# Mutations in an antibody Fv against a bacterial DUF5659 domain-containing protein

Target sequence: MNSSDNVQRNYETTDLTLASFLRCRDLQIADIKRQNGRTVFVFGDSPQLRQAVIDYANDAEVCVRSFCATMRDLKAITR

Starting Fv, with each chain numbered sequentially: VH: QVQLQQSGPELVRPGASVKISCKASGYTFTIGLMNWVKQRPGQGLEWIGWILPLDGYIKYNEKFKGKATLTVDKSSSTAFMQLSSLTSEDSAVYFCATSRYYGLDYWGQGTTVTVSS VL: DIVMTQAAFSNPVTLGTSASISCRSSKSLNSSNGNTNLYWYLQRPGQSPQLLIYRVSNRFSGVPDRFSGSGSGTDFALRISRVEAEDVGVYYCGQSLDNVFTFGTGTKLELK

Predicted complex (target, then binder):
């Protein structure tokens, strides 16, 4: 029941702030899709992504200007 | 301001299961990790695991895999821990505690679980 | 697994004097990002633990400056200057390397 389902493992989020943080950690967006009226940011699942999400939850620091610019860029893409 | 309010004491039979709750307030529940810690009478602290409310990801202490099951309900800002197949070794006080940047910074009041035959 | 070792008791202390509590880890707590996630907690009788020190030497909010932490690698210490009656309890060190939390065995601080 496992490996035969060969769907690429992905991490999905509708949280623009989280997605922007992941981009600031140089994690690339694999896809952007629409689901139930919400924009969904898709990242490849990896140990680096999992650690970045844990860091985000632990109130990690980020360069403010870079974060804001990234968030603006992502918001523009979802328009 | 951050407050963790745990459910009340439990008296249970061997072999049963128990589910205890930890209601969080005073912060955004999806920020940080929710940890669970065991303390047997007169003993030290044992970390059970954490759950990340943001996406439900769980890290267990290997000793507690199969014993503890961690869940969250984001809509009520509540974390849960279920203990299964209870034995006298499970009699303890169980704490929930947040960890954000500073380690285990805010703790619940503890829930006493007593397993008696 | 990382084992955190503490002596079960500190030397008994007189009020107003200093106490020191040691903690040793079985493995270096230095992480690749330069952080050393070593923490100190106090559990007073009948209470939940409370955070005192994070990342070796930083006092958590509201913690008096008579508490100080030091150490690196595998050897750490908590120093309490001018011990007060409210400082009685069990002191635990803790670590969080690799997202796994481990507590020391606890050191009971007693007054003479």
């Amino acid at each position: 029941m496992n490996s035969s389902d060969n769907v690429q493992r992905n991490y999905e989020t509708t949280d623009l702030t989280l997605a922007s943080f992941l981009r600031c950690r140089d994690l690339q967006i694999a896809d952007i899709k629409r689901q139930n009226g919400r924009t969904v940011f898709v990242f490849g699942d990896s140990p680096q992504l999992r650690q970045a999400v844990i860091d985000y939850a632990n109130d990690a620091e980020v360069c403010v200007r870079s974060f804001c610019a990234t968030m603006r860029d992502l918001k523009a893409i979802t328009r | 301001q951050v407050q963790l309010q745990q459910s009340g004491p439990e008296l249970v039979r061997p072999g049963a299961s128990v589910k205890i709750s930890c209601k969080a307030s005073g912060y955004t529940f999806t920020i940080g990790l929710m940890n669970w810690v065991k303390q047997r009478p007169g003993q030290g602290l044992e970390w059970i695991g954490w759950i990340l409310p943001l996406d439900g990801y769980i890290k267990y202490n290997e000793k507690f895999k199969g014993k503890a099951t961690l869940t969250v309900d984001k809509s009520s800002s509540t974390a849960f821990m279920q203990l299964s197949s209870l034995t006298s070794e499970d009699s303890a006080v169980y704490f929930c505690a947040t960890s954000r940047y500073y380690g285990l910074d805010y703790w619940g009041q503890g829930t006493t679980v007593t397993v008696s035959s | 697994d990382i084992v955190m070792t503490q002596a079960a008791f500190s030397n008994p202390v007189t009020l107003g004097t200093s106490a020191s509590i040691s903690c040793r880890s079985s493995k270096s707590l230095n992480s690749s990002n330069g952080n050393t996630n070593l923490y100190w907690y106090l559990q007073r009788p009948g209470q939940s633990p409370q955070l005192l020190i994070y990342r070796v030497s930083n006092r958590f909010s509201g913690v008096p400056d008579r508490f100080s932490g030091s150490g690196s690698g595998t050897d750490f210490a908590l120093r309490i200057s001018r011990v007060e009656a409210e400082d009685v309890g069990v002191y635990y060190c803790g670590q969080s390397l690799d997202n796994v939390f481990t507590f020391g065995t606890g050191t009971k601080l007693e007054l003479k």

All structures and outcomes described here were computed, and none has been tested experimentally.

## CDR-H2 near target R50

The first candidate carried heavy Y57->W, and computed binding went down sharply from that of the starting Fv, which served as the reference. The tyrosine had rested against target R50, an arrangement in which an aromatic face can cover the long arginine side chain. With tryptophan, the complex could not be placed reliably. The larger indole may have fitted poorly, or the tyrosine hydroxyl may have mattered.

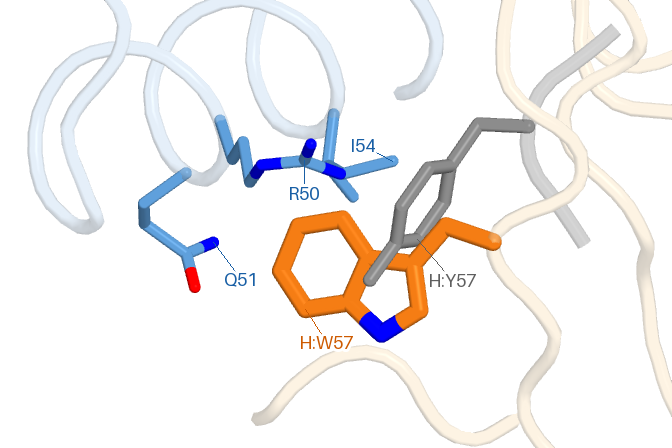
Heavy Y57->W is shown with target R50, Q51 and I54, with the old side chain in gray, the new one in orange and target residues in blue. Throughout, dashed lines are the polar contacts of just the one model drawn; some don't hold up in repeat predictions, and the text doesn't count them.

Heavy L52->F was predicted to diminish binding. The leucine had only grazed target R50, V53 and A57, so there might have seemed to be space to fill. The phenylalanine candidate had no dependable binding mode, however, suggesting that a rigid ring suited this space less well than a branched aliphatic side chain.

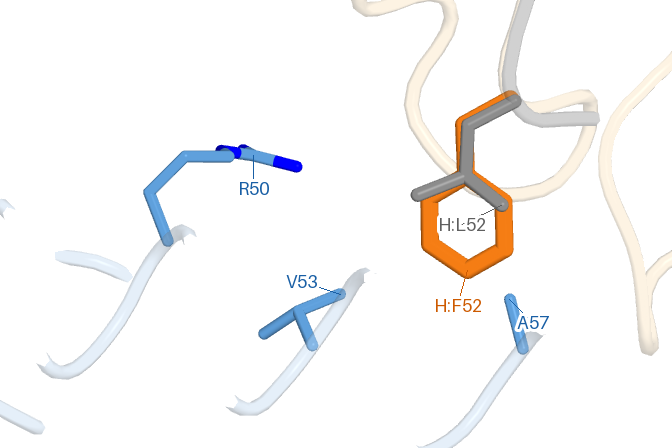
Heavy L52->F is overlaid on the earlier design's pose, beside target R50, V53 and A57.

## Heavy-chain loops facing target R50, A57 and N58

With heavy Y57->F + heavy R100->K, computed binding fell steeply. Both mutations were conservative: one removed the hydroxyl from the ring lying against target R50, and the other kept a positive charge at a CDR-H3 position that brushed target N58. The resulting pose was uncertain, and the loss could not be assigned to either mutation.

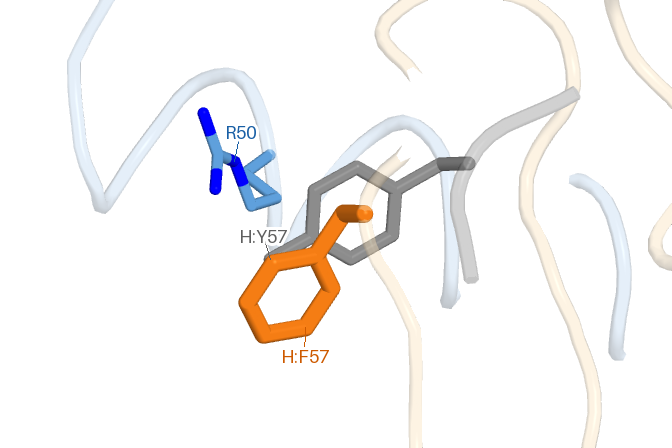
Heavy Y57->F is shown with target R50.

Heavy L33->F + heavy D55->F was predicted to diminish binding greatly. Heavy L33 in CDR-H1 had made only slight contact with target N58, whereas heavy D55 had formed a hydrogen bond to target Y11 and a salt bridge with target R50. Phenylalanine can form neither, which offered a plausible reason why no reliable pose emerged. Added bulk at heavy position 33 could also have contributed.

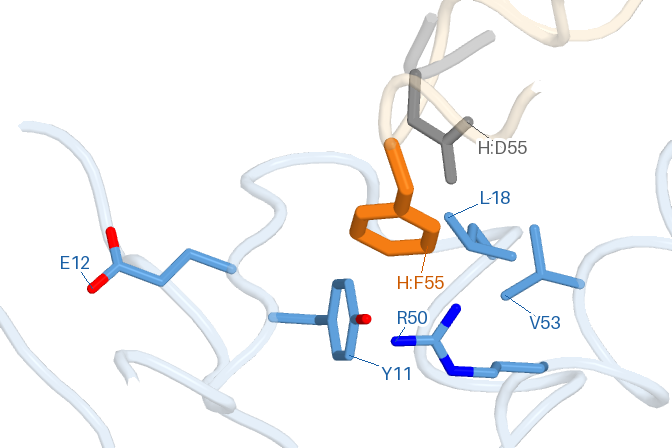
Heavy D55->F is shown among target Y11, E12, L18, R50 and V53.

The candidate with heavy G32->M + heavy R100->L showed a large drop in computed binding. The backbone of heavy G32 had been hydrogen-bonded to that of target A57, and heavy R100 had lain at the fringe of target N58. The mutations put hydrophobic side chains at both sites and removed a charge. The complex was too uncertain to show which change mattered.

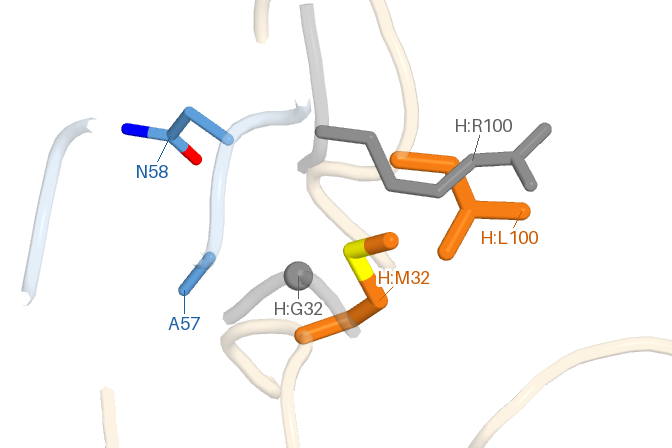
Heavy G32->M + heavy R100->L is overlaid on the earlier design's pose, near target A57 and N58.

For heavy L33->V + heavy R100->F, computed binding also went far down. Both original residues had only skimmed target N58, and those faint contacts did not explain why the candidate lacked a well-defined pose. Exchanging arginine for an uncharged ring may have been unfavorable beside a polar loop, but the shorter valine was not tested separately.

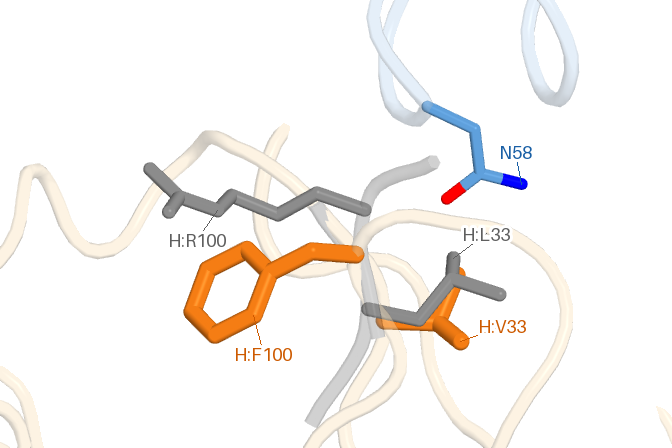
Heavy L33->V + heavy R100->F is shown with target N58.

Heavy Y57->W + heavy R100->K was predicted to diminish binding severely. The tyrosine that had lain against target R50 was again replaced, and no trustworthy pose was obtained. Because tryptophan alone had already caused a large loss, this candidate showed only that lysine at heavy position 100 did not rescue it.

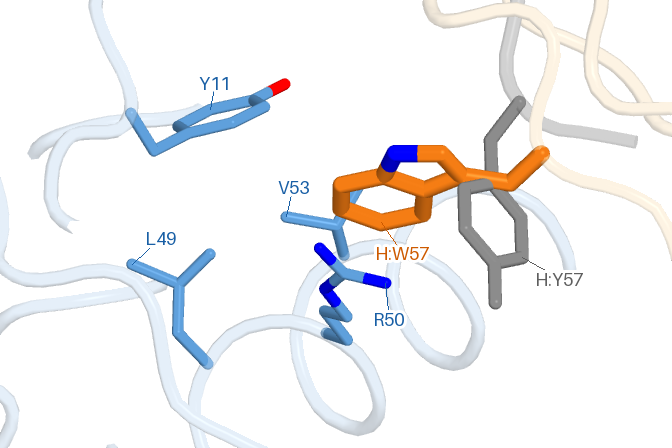
Heavy Y57->W is shown with target Y11, L49, R50 and V53.

## CDR-L3 and CDR-H2

Light S96->A was predicted to boost binding, and this candidate became the reference. Neither the serine nor the alanine in CDR-L3 contacted the target consistently. The new contacts arose on the other chain: heavy L33 settled against target A57, and heavy R100 lay against target D59 and formed a salt bridge with it. Removing the serine hydroxyl may have shifted how the loops sat together, although the contacts did not reveal a mechanism.

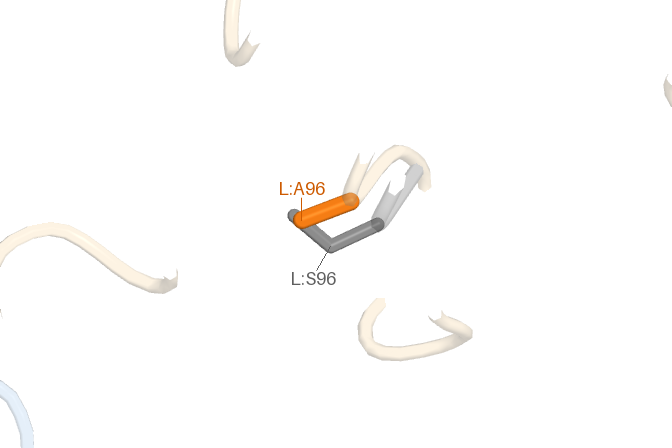
Light S96->A is shown, with no target residue close enough to be drawn.

On that background, heavy L52->Y sent computed binding down sharply. The leucine had still been in only light contact with target R50, V53 and A57, and its replacement left the complex without a reliable pose. As with phenylalanine, a bulky ring seemed a poor match for this part of the target helix.

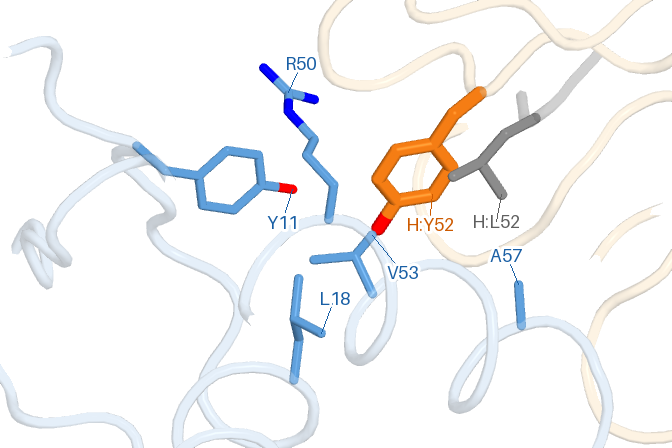
Heavy L52->Y is shown with target Y11, L18, R50, V53 and A57.

## CDR-H3 and CDR-H1 along target I54 to D59

Heavy Y102->W left computed binding essentially unchanged and was not retained. The tyrosine had hydrogen-bonded to target D55, packed against target D55 and N58, and made a backbone hydrogen bond to N58. Tryptophan lost those hydrogen bonds and packed against target I54 and N58. Meanwhile, heavy L33 gained contact with target N58, and heavy Y57 with target I54. The extra packing may have offset the lost polar interactions.

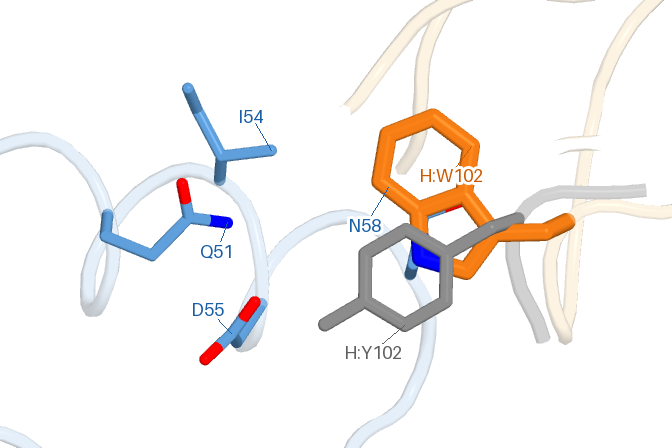
Heavy Y102->W is shown with target Q51, I54, D55 and N58.

Computed binding went up with heavy G32->K, which was carried into the new reference. The glycine had by then been only grazing target A57, and the lysine did no more than that. Elsewhere, heavy L52 packed against target A57, while heavy Y102 gained a hydrogen bond to target Q51 and contact with target I54. The benefit therefore appeared indirect, perhaps because replacing a flexible glycine steadied CDR-H1. It also showed that a long side chain could be accommodated here.

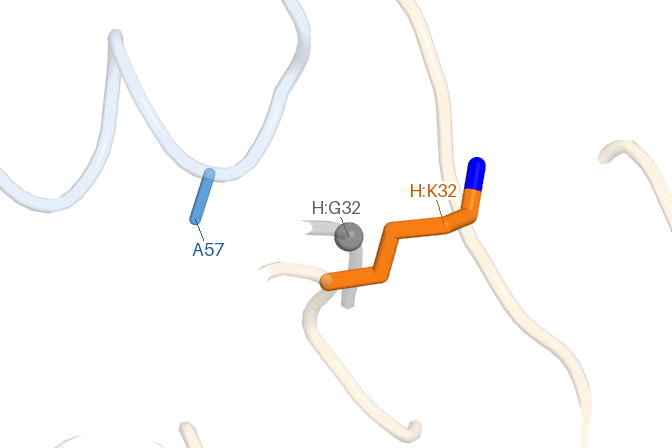
Heavy G32->K is shown beside target A57.

Heavy S99->Q + heavy Y101->T was predicted to boost binding, and the reference took on both mutations. Glutamine kept the hydrogen bond that serine had made to target N58 and, being longer, also packed against that residue. Threonine preserved the hydrogen bond between its own backbone and that of N58 but gave up the tyrosine's contact with target D59. Heavy L33 also lost its packing against target A57. A closer fit around N58 may have outweighed these losses, though neither mutation was tested alone.

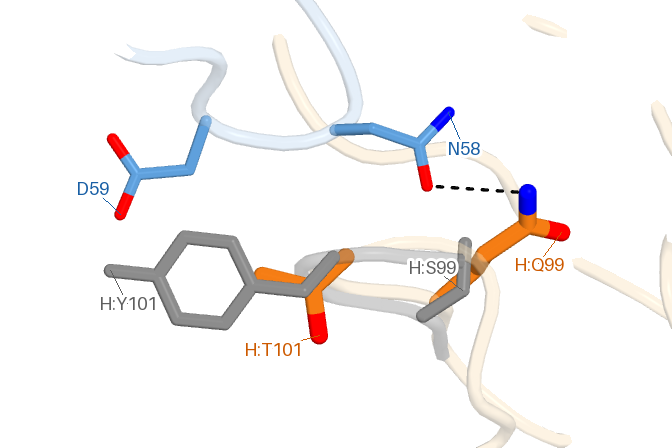
Heavy S99->Q + heavy Y101->T is shown with target N58 and D59.

## Heavy-chain loops around target Y11 and the R50 to N58 helix

With heavy L52->H, computed binding went down. Histidine packed against target A57 as leucine had, and heavy L33 regained contact with that residue, but heavy R100 no longer packed against target D59. Since phenylalanine and tyrosine had also been unfavorable, the flat ring was a likelier common cause than polarity.

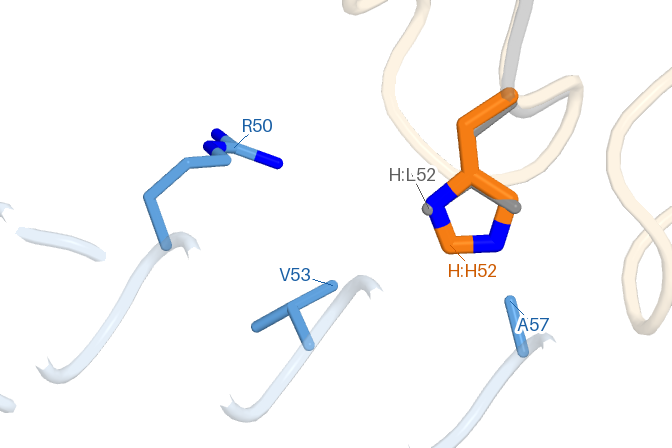
Heavy L52->H is shown with target R50, V53 and A57.

Heavy D55->H was predicted to diminish binding. Histidine kept both the hydrogen bond and the packing with target Y11 and added contact with target V53, but the salt bridge to target R50 disappeared. Heavy Y57 gained packing against target V53 and I54, while light N99 lost its contact with I54. The added packing apparently did not compensate for the missing negative charge, consistent with the earlier phenylalanine candidate.

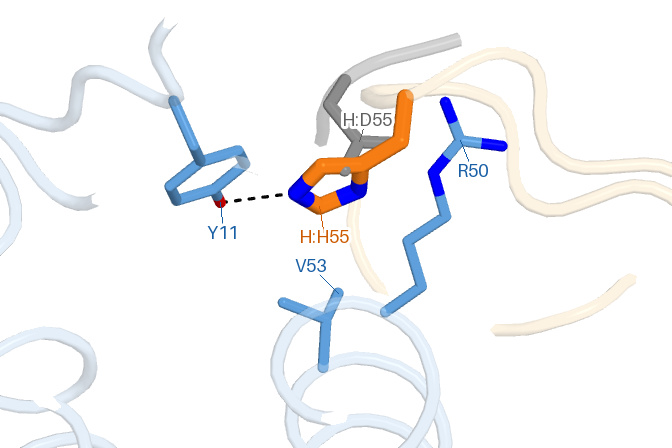
Heavy D55->H is shown with target Y11, R50 and V53.

Heavy L33->P + heavy Y102->A brought a large fall in computed binding. Heavy L33 had lightly touched target I54, A57 and N58. Heavy Y102 had hydrogen-bonded to target Q51 and D55, packed against target I54 and N58, and made a backbone hydrogen bond to N58. Alanine removed the ring and its hydroxyl, and proline may have distorted CDR-H1. Either could have explained why no credible pose remained.

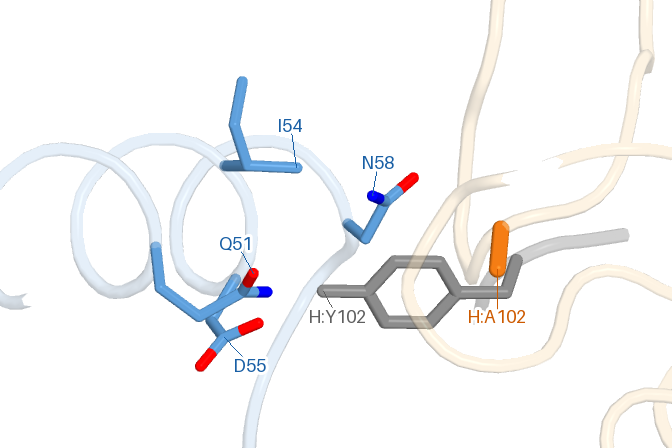
Heavy Y102->A is shown with target Q51, I54, D55 and N58.

## The resulting interface

The best design carried light S96->A + heavy G32->K + heavy S99->Q + heavy Y101->T. Its computed binding was far above that of the starting Fv, although the interface was predicted with only moderate confidence.

Final Fv: VH: QVQLQQSGPELVRPGASVKISCKASGYTFTIKLMNWVKQRPGQGLEWIGWILPLDGYIKYNEKFKGKATLTVDKSSSTAFMQLSSLTSEDSAVYFCATQRTYGLDYWGQGTTVTVSS VL: DIVMTQAAFSNPVTLGTSASISCRSSKSLNSSNGNTNLYWYLQRPGQSPQLLIYRVSNRFSGVPDRFSGSGSGTDFALRISRVEAEDVGVYYCGQALDNVFTFGTGTKLELK

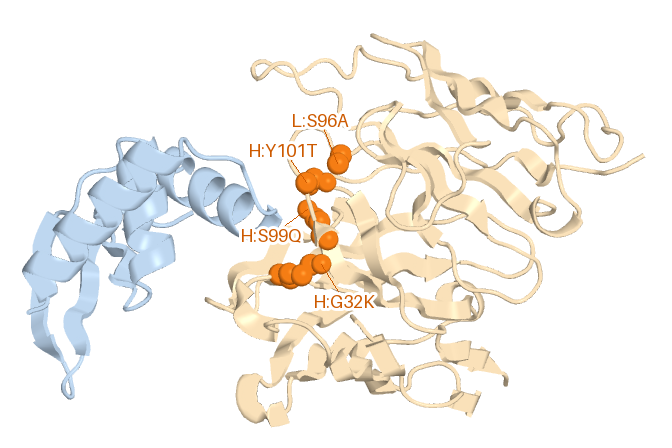
The whole final complex is shown with the target in pale blue, the Fv in pale orange and the side chains that differ from the start as orange spheres.

The predictions favored a binder that covered the target helix from R50 to N58 and paired a charge with each end. At one end, heavy D55 supplied a carboxylate for target R50 and Y11, with the tyrosine at heavy position 57 lying against R50. At the other, heavy R100 formed a salt bridge with target D59. Between them, heavy W50 packed against target I54 and the aliphatic heavy L52 against target A57, while light N99 contacted I54 and hydrogen-bonded to target Q51.

Target N58 was engaged by the amide side chain of heavy Q99 and by backbone hydrogen bonds involving heavy T101 and Y102. Heavy position 102 appeared to need a large aromatic residue, with tyrosine also reaching target Q51 and D55 and tryptophan performing about equally. Light A96 and heavy K32 were favored despite making little or no direct contact.

The predictions argued against rings at heavy position 52, tryptophan at heavy position 57 and loss of the negative charge at heavy position 55. Every candidate that replaced heavy L33 or R100 also fared much worse, but each carried a second mutation, so the case for preserving those residues was less certain.